Engineering a nanobody against a SnoaL-like protein

A helical glycine, with no side chain to cover its backbone, lies beside a phenylalanine on the surface of the target, a SnoaL-like domain-containing protein from Sphingomonadaceae. All structures and binding outcomes here come from computation, not measurement.

Target sequence: MALEWVADFFRDADTVKIDNLAKWFADDIDLRFANNPAIRDKQTAVEVMGGFYSSIAGMKHEPVHMYAAGDDDTASQYAIVTYTRHDGRDVPLPVSSLLHRNAAGQLDKLWIYIDIAPLYAEATA

Starting nanobody: QVQLVESGGALVQPGGSLRLSCAASGFTVRYYEMRWYRQAPGKEREWVAGMNAPFGVISYEDSVKGRFTISRDDARNTVYLQMNSLKPEDTAVYYCNVLKGSNYWGQGTQVTVSS

Predicted structure:
């Protein structure tokens, strides 16, 4: 029960289908994605994440640490996330996420901390 | 719905400059990867430049690096391609493209570089 909803969220996120992600968002979600300015409305958050999803061919979260606080509605996850590029290369990156779900079970906080630059680097070999 | 309208194509002399525009509607260009492609007569459509999302990383095909610049005006929801030092081999129909669930294309704008 604790943290099952976090696993469910990241399983849906890993589908790389924007509708599977967007169903988790509260209308007043606070989305922070790397160093982008905070986004505090669902429509914009869905567009931003949809654009990101279009830029990748796949994504897989492999959790390393997961923690819950209080009433289990606040959680953090440190994961290695493997992104698949459209050219077929896999890029594993460390990602920390902070999440909060509201009384309706929707996310009103999703803070994703990542150095995204290696995803867009030219191949070195 | 999603629409892309290119403009600014013209006949120019070698060494000249031209700025193409792609006016977008039905989505916000800032949040999606915007691309320019071109198609010369008898050739396949080839990628020229892109600006990814949401991080705005810019990339160019090798033969246009240093001569072409992609940019974006968020207030006008418009993407530009500034083309400098034009060569006859740049002659093509230029297309704007976005991937938003599927690929969307404009109708294209003709660029002709000739003496």
């Amino acid at each position: 029960m604790a943290l099952e909803w976090v696993a469910d969220f990241f399983r849906d996120a890993d589908t790389v289908k924007i509708d599977n992600l967007a169903k988790w968002f509260a209308d007043d979600i606070d989305l922070r994605f790397a160093n982008n300015p905070a986004i505090r409305d669902k429509q914009t958050a869905v567009e931003v994440m949809g654009g990101f999803y279009s830029s990748i061919a796949g994504m897989k979260h492999e959790p390393v640490h997961m923690y819950a606080a209080g009433d289990d509605d606040t959680a953090s996850q440190y994961a290695i996330v493997t992104y698949t590029r459209h050219d077929g290369r896999d890029v594993p990156l460390p990602v920390s996420s902070l999440l909060h779900r509201n009384a309706a079970g929707q996310l009103d906080k999703l803070w994703i901390y990542i150095d995204i630059a290696p995803l867009y680097a030219e191949a070195t070999a | 719905q999603v629409q892309l309208v290119e403009s600014g194509g013209a006949l120019v002399q070698p060494g000249g400059s031209l700025r193409l525009s792609c006016a977008a509607s039905g989505f916000t260009v800032r949040y999606y990867e915007m691309r320019w492609y071109r198609q010369a007569p008898g050739k396949e459509r080839e990628w020229v430049a892109g600006m990814n999302a949401p991080f705005g990383v810019i990339s160019y095909e090798d033969s246009v690096k240093g001569r072409f610049t992609i940019s974006r005006d968020d207030a006008r929801n418009t993407v530009y391609l500034q083309m400098n030092s034009l060569k006859p081999e740049d002659t093509a129909v230029y297309y704007c493209n976005v991937l938003k669930g599927s690929n969307y294309w404009g109708q294209g704008t003709q660029v002709t570089v000739s003496s």

Numbering is sequential along each chain. Initially, CDR1 residues Tyr31 and Tyr32 lie along the target helix bearing that glycine, Gly51. In CDR2, Pro54 and Phe55 meet target Phe33 and Phe52, while Asn52 and Val57 touch target Tyr120. Each mutant is made from, and compared with, the incumbent, the best design so far.

The mutant p.Tyr32Trp + p.Glu33Gln is expected to be a weaker binder. In the incumbent, Tyr32 rests on target Gly51 and Glu33 grazes target Ser55. The mutant cannot be placed reliably, and neither replacement can be singled out.

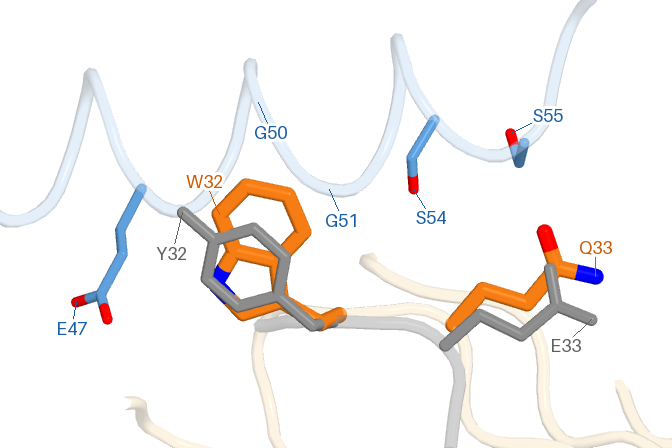
The site of p.Tyr32Trp + p.Glu33Gln, with old side chains gray, new ones orange, and target residues, including Gly51 and Ser55, blue. These views use one predicted model apiece and draw its polar contacts as dashes; the text counts only contacts that most of the models share.

The pair p.Glu33Gln + p.Asn52Tyr is predicted to be tolerated, without gain, so the incumbent stays. Binder Tyr52 keeps the contact with target Tyr120 and hydrogen-bonds to the backbone of target Phe52. However, the nanobody shifts, gaining contacts elsewhere while its Pro54 leaves target Phe33, Val48 and Phe52. Gains and losses may cancel.

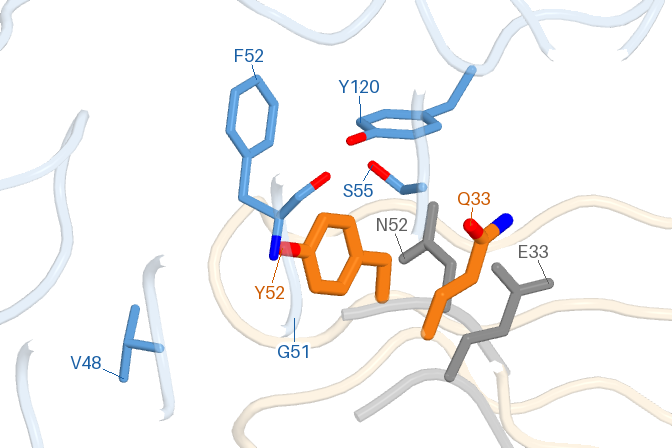
Replacements p.Glu33Gln + p.Asn52Tyr beside target Phe52, Ser55 and Tyr120.

Introducing p.Tyr32Lys + p.Pro54Lys is expected to hurt. No dependable complex emerges, but binder Pro54 normally meets target Phe33, Val48 and Phe52, a nonpolar patch that plausibly disfavors a charge. The ring over target Gly51 also goes.

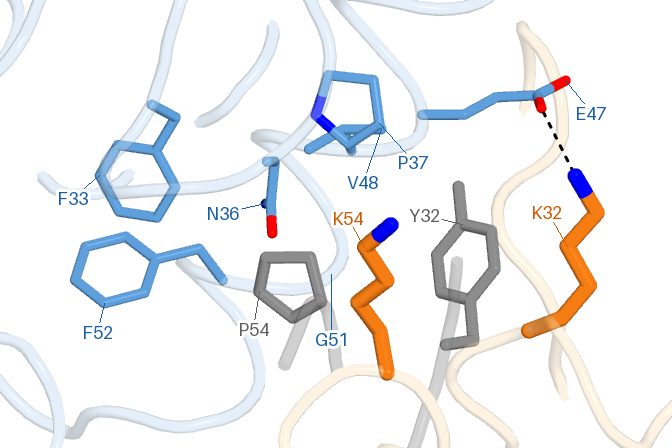
Replacements p.Tyr32Lys + p.Pro54Lys near target Phe33, Val48 and Gly51.

With p.Arg30Lys + p.Tyr32Trp, a weaker binder is expected. Binder Arg30 has no lasting target contact, which casts suspicion on the larger ring near target Gly51, but the mutant's placement is too uncertain to tell.

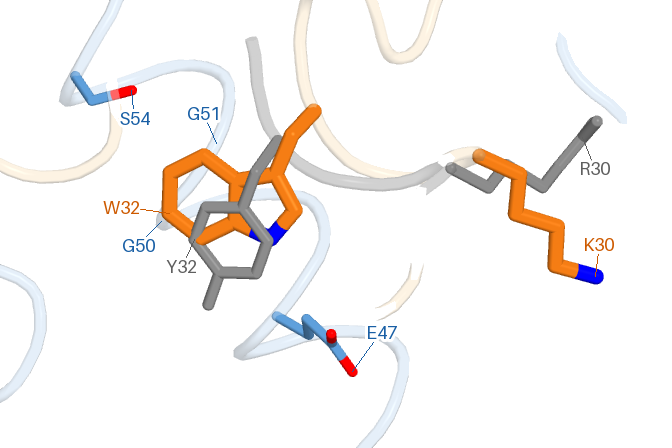
Replacements p.Arg30Lys + p.Tyr32Trp with target Glu47, Gly50 and Gly51.

The combination p.Tyr32Val + p.Leu99Glu is predicted to be damaging. It shrinks the side chain covering target Gly51 and puts a charge where CDR3 Leu99 lies against target Ser54. Either could matter, and no trustworthy arrangement results.

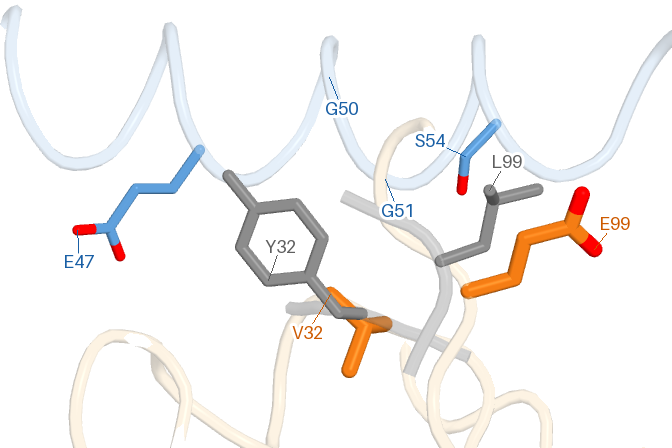
Replacements p.Tyr32Val + p.Leu99Glu beside target Gly51 and Ser54.

Two alanines, p.Glu33Ala + p.Gly101Ala, are expected to hurt. The original residues only brush target Ser55 and Ser54, respectively, so their contacts do not explain why this mutant lacks a convincing fit.

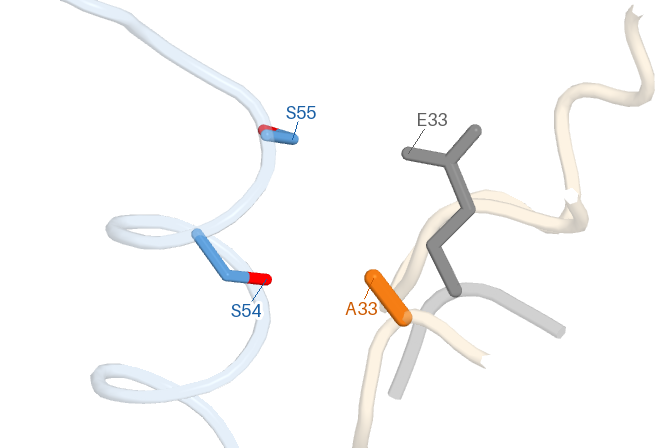
Replacement p.Glu33Ala near target Ser54 and Ser55.

The mutant p.Glu33Gln + p.Pro54Tyr is expected to be a much stronger binder and becomes the incumbent. Like the proline, binder Tyr54 touches target Phe33 and Val48, but it trades target Phe52 for Asn36, to which its backbone hydrogen-bonds. Binder Phe55 relinquishes that asparagine, and the backbone of binder Thr28 gains a bond to target Glu47. Binder Gln33 only skims the surface, so the broad new ring is the likelier contributor, although the replacements arrive together.

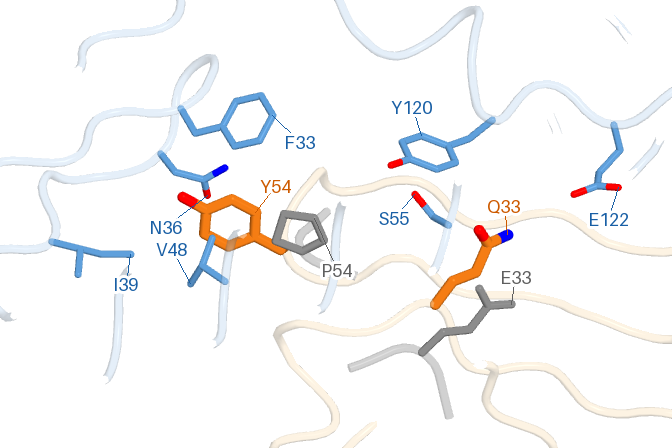
Replacements p.Glu33Gln + p.Pro54Tyr among target Phe33, Asn36, Val48 and Ser55.

On its own, p.Tyr54Ala is predicted to be severely damaging. The complex is no longer well defined. Alanine retains a backbone able to bond to target Asn36, so the loss suggests that the tyrosine side chain itself anchors the loop.

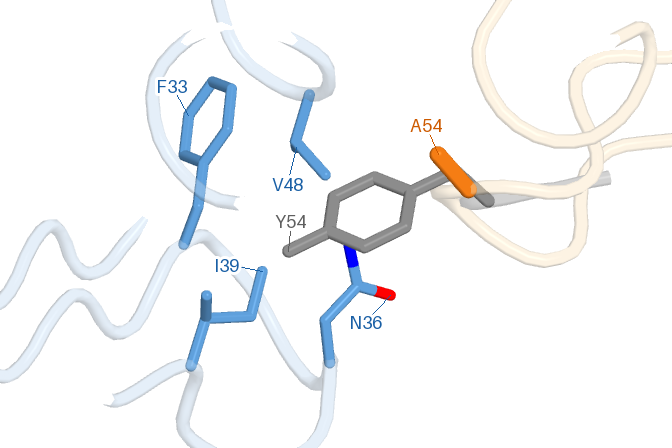
Replacement p.Tyr54Ala facing target Phe33, Asn36 and Val48.

At the same position, p.Tyr54Gln is expected to hurt. Glutamine hydrogen-bonds to target Asn36 and the backbone of target Val48, but loses the ring's packing, including that against target Phe33. Polar bonds apparently make an incomplete substitute.

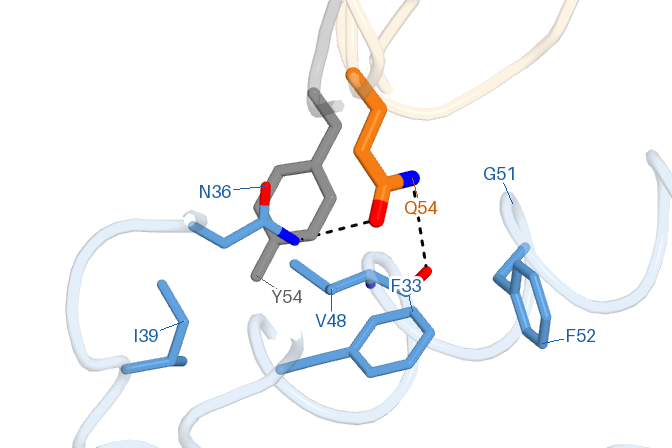
Replacement p.Tyr54Gln with target Phe33, Asn36 and Val48.

From p.Tyr32Phe + p.Tyr54Ala, a much weaker binder is expected. Its position on the target is unresolved. The alanine alone already causes a large loss, so little can be learned about removing the hydroxyl from binder Tyr32, which in the incumbent covers target Gly50, Gly51 and Ser54.

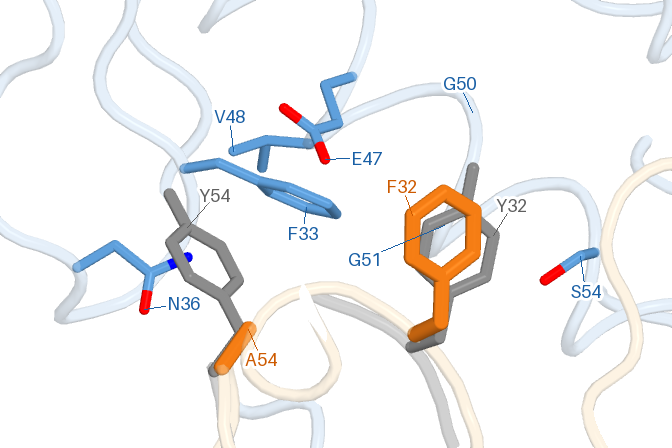
Replacements p.Tyr32Phe + p.Tyr54Ala near target Phe33, Val48 and Gly51.

Together, p.Phe27Leu + p.Tyr32Trp are predicted to be advantageous, and both carry forward. Binder Trp32 still covers target Gly50, Gly51 and Ser54, and adds packing and a hydrogen bond to target Glu47. An indole can lie flat over glycines while offering its NH to an acceptor. Binder residue 27 remains marginal, and framework Lys65 gains a salt bridge to target Glu122. Since earlier Trp32 mutants fare worse, any benefit probably depends on context, perhaps binder Tyr54 or Leu27.

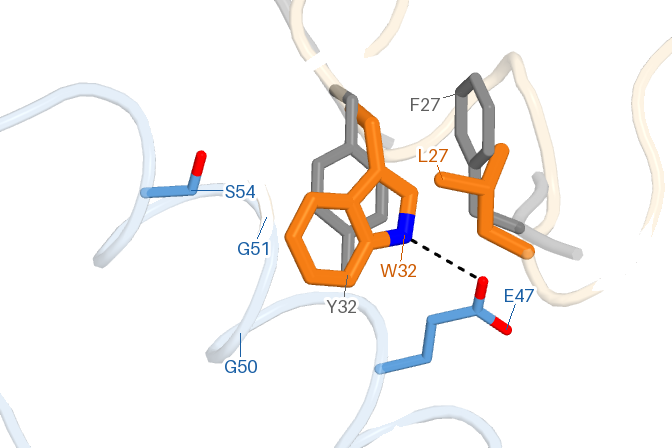
Replacements p.Phe27Leu + p.Tyr32Trp along target Glu47, Gly50, Gly51 and Ser54.

The pair p.Tyr31Trp + p.Ser59Thr is expected to hurt greatly. Binder Trp31 meets target Thr44, Glu47 and Val48 just as tyrosine does, while binder Thr59 firms up a faint contact with target Glu122. These contacts leave the loss unexplained.

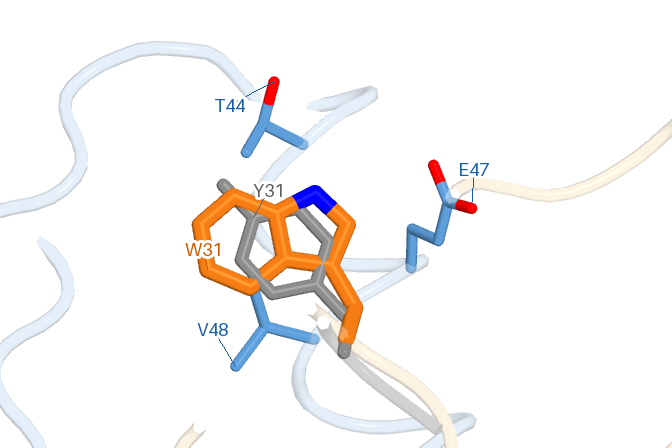
Replacement p.Tyr31Trp against target Thr44, Glu47 and Val48.

Made alone, p.Asn52Tyr is expected to help greatly, and it joins the incumbent. The asparagine scarcely reaches target Ser55 and Tyr120. Tyrosine presses against both and hydrogen-bonds to the backbone of target Gly51 and Phe52, while binder Gln33 settles onto target Ser55. The longer side chain seems to fill a gap. Its neutral showing in the earlier pair suggests that it needs the surrounding loops to hold the nanobody in place.

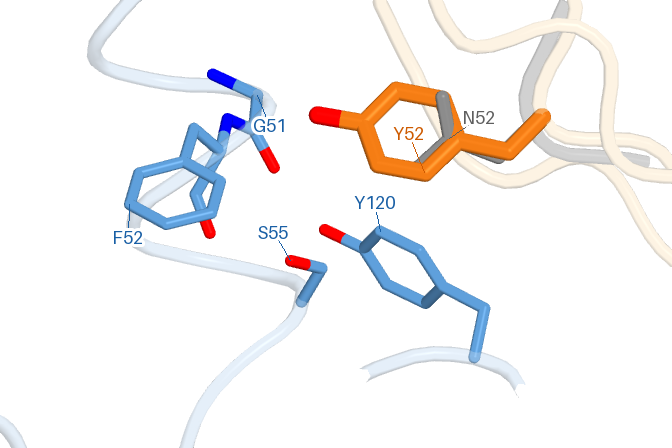
Replacement p.Asn52Tyr amid target Gly51, Phe52, Ser55 and Tyr120.

The mutant p.Tyr31Glu + p.Tyr52Phe is expected to be a far weaker binder. With no reliable structure, two causes remain plausible: binder Glu31 exchanges a packed ring for a negative charge near target Glu47, and binder Phe52 lacks the hydroxyl for bonding to the target backbone.

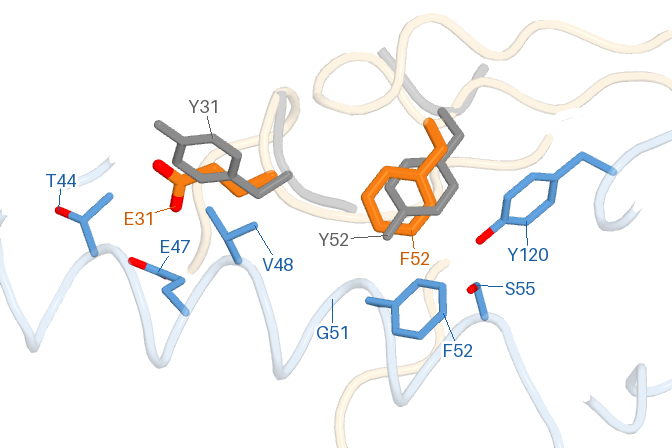
Replacements p.Tyr31Glu + p.Tyr52Phe beside target Glu47, Gly51 and Tyr120.

Combining p.Trp32His + p.Val57Leu is predicted to be highly damaging. The smaller histidine keeps only target Gly51 and loses the bond to target Glu47. Binder Gln33 and Tyr52 slip off target Ser55, and binder Leu99 loses its backbone bond to target Ser54. Binder Leu57 still touches target Tyr120, making histidine the likelier, though unproven, cause.

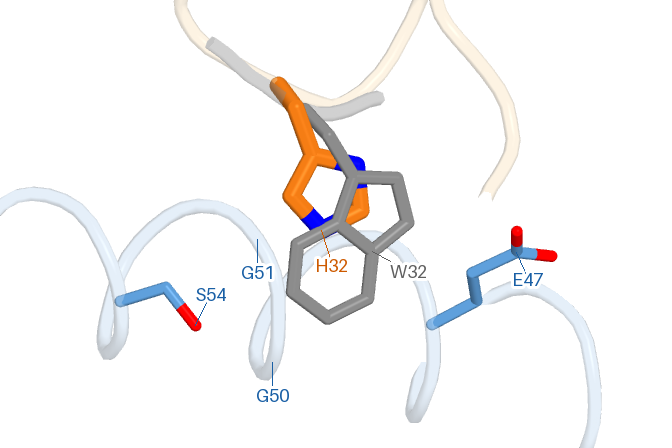
Replacement p.Trp32His over target Glu47, Gly50, Gly51 and Ser54.

With p.Thr28Asn + p.Tyr54His, the nanobody is expected to be a weaker binder. Its Asn28 keeps the backbone bond to target Glu47 but loses threonine's side-chain bond. Its His54 adds a bond to target Asn36 yet gives up target Phe33, as glutamine does. Either loss could be responsible.

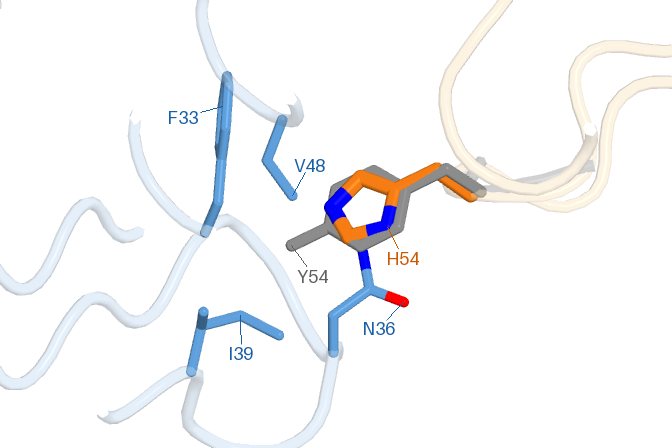
Replacement p.Tyr54His near target Phe33, Asn36 and Val48.

The best design overall carries p.Phe27Leu + p.Tyr32Trp + p.Glu33Gln + p.Asn52Tyr + p.Pro54Tyr. It is expected to be a much stronger binder than the starting nanobody, and its interface is modelled with confidence.

Final sequence: QVQLVESGGALVQPGGSLRLSCAASGLTVRYWQMRWYRQAPGKEREWVAGMYAYFGVISYEDSVKGRFTISRDDARNTVYLQMNSLKPEDTAVYYCNVLKGSNYWGQGTQVTVSS

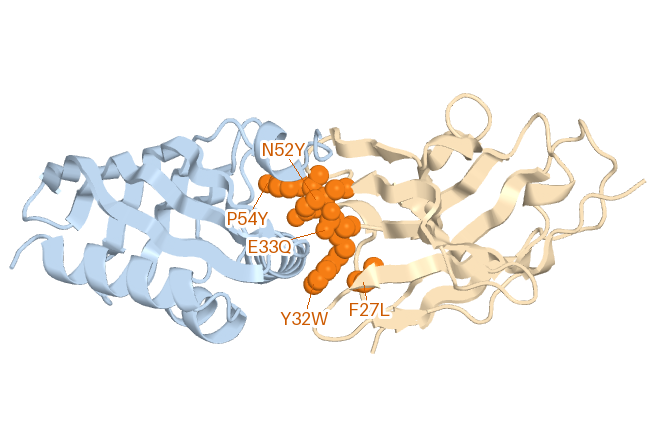
The whole final complex, with the target pale blue, the binder pale orange, and side chains that differ from the start as orange spheres.

Against this target, the predictions favor large aromatic side chains that combine packing with hydrogen bonding. In the binder, these are tyrosine at 54 against target Phe33, Asn36 and Val48 and, in that setting, tryptophan at 32 across the target's helical glycines and tyrosine at 52 reaching the helix backbone. Binder Thr28 and Tyr31 support them along the helix, Phe55 and Val57 cover target Tyr120, and Lys65 pairs with target Glu122. The predictions disfavor smaller or more polar substitutes for the rings at binder positions 32 and 54. On the less certain evidence of paired replacements, they also discourage new charges at 31, 32, 54 and 99, extra bulk at 31, and loss of the hydroxyl at 52.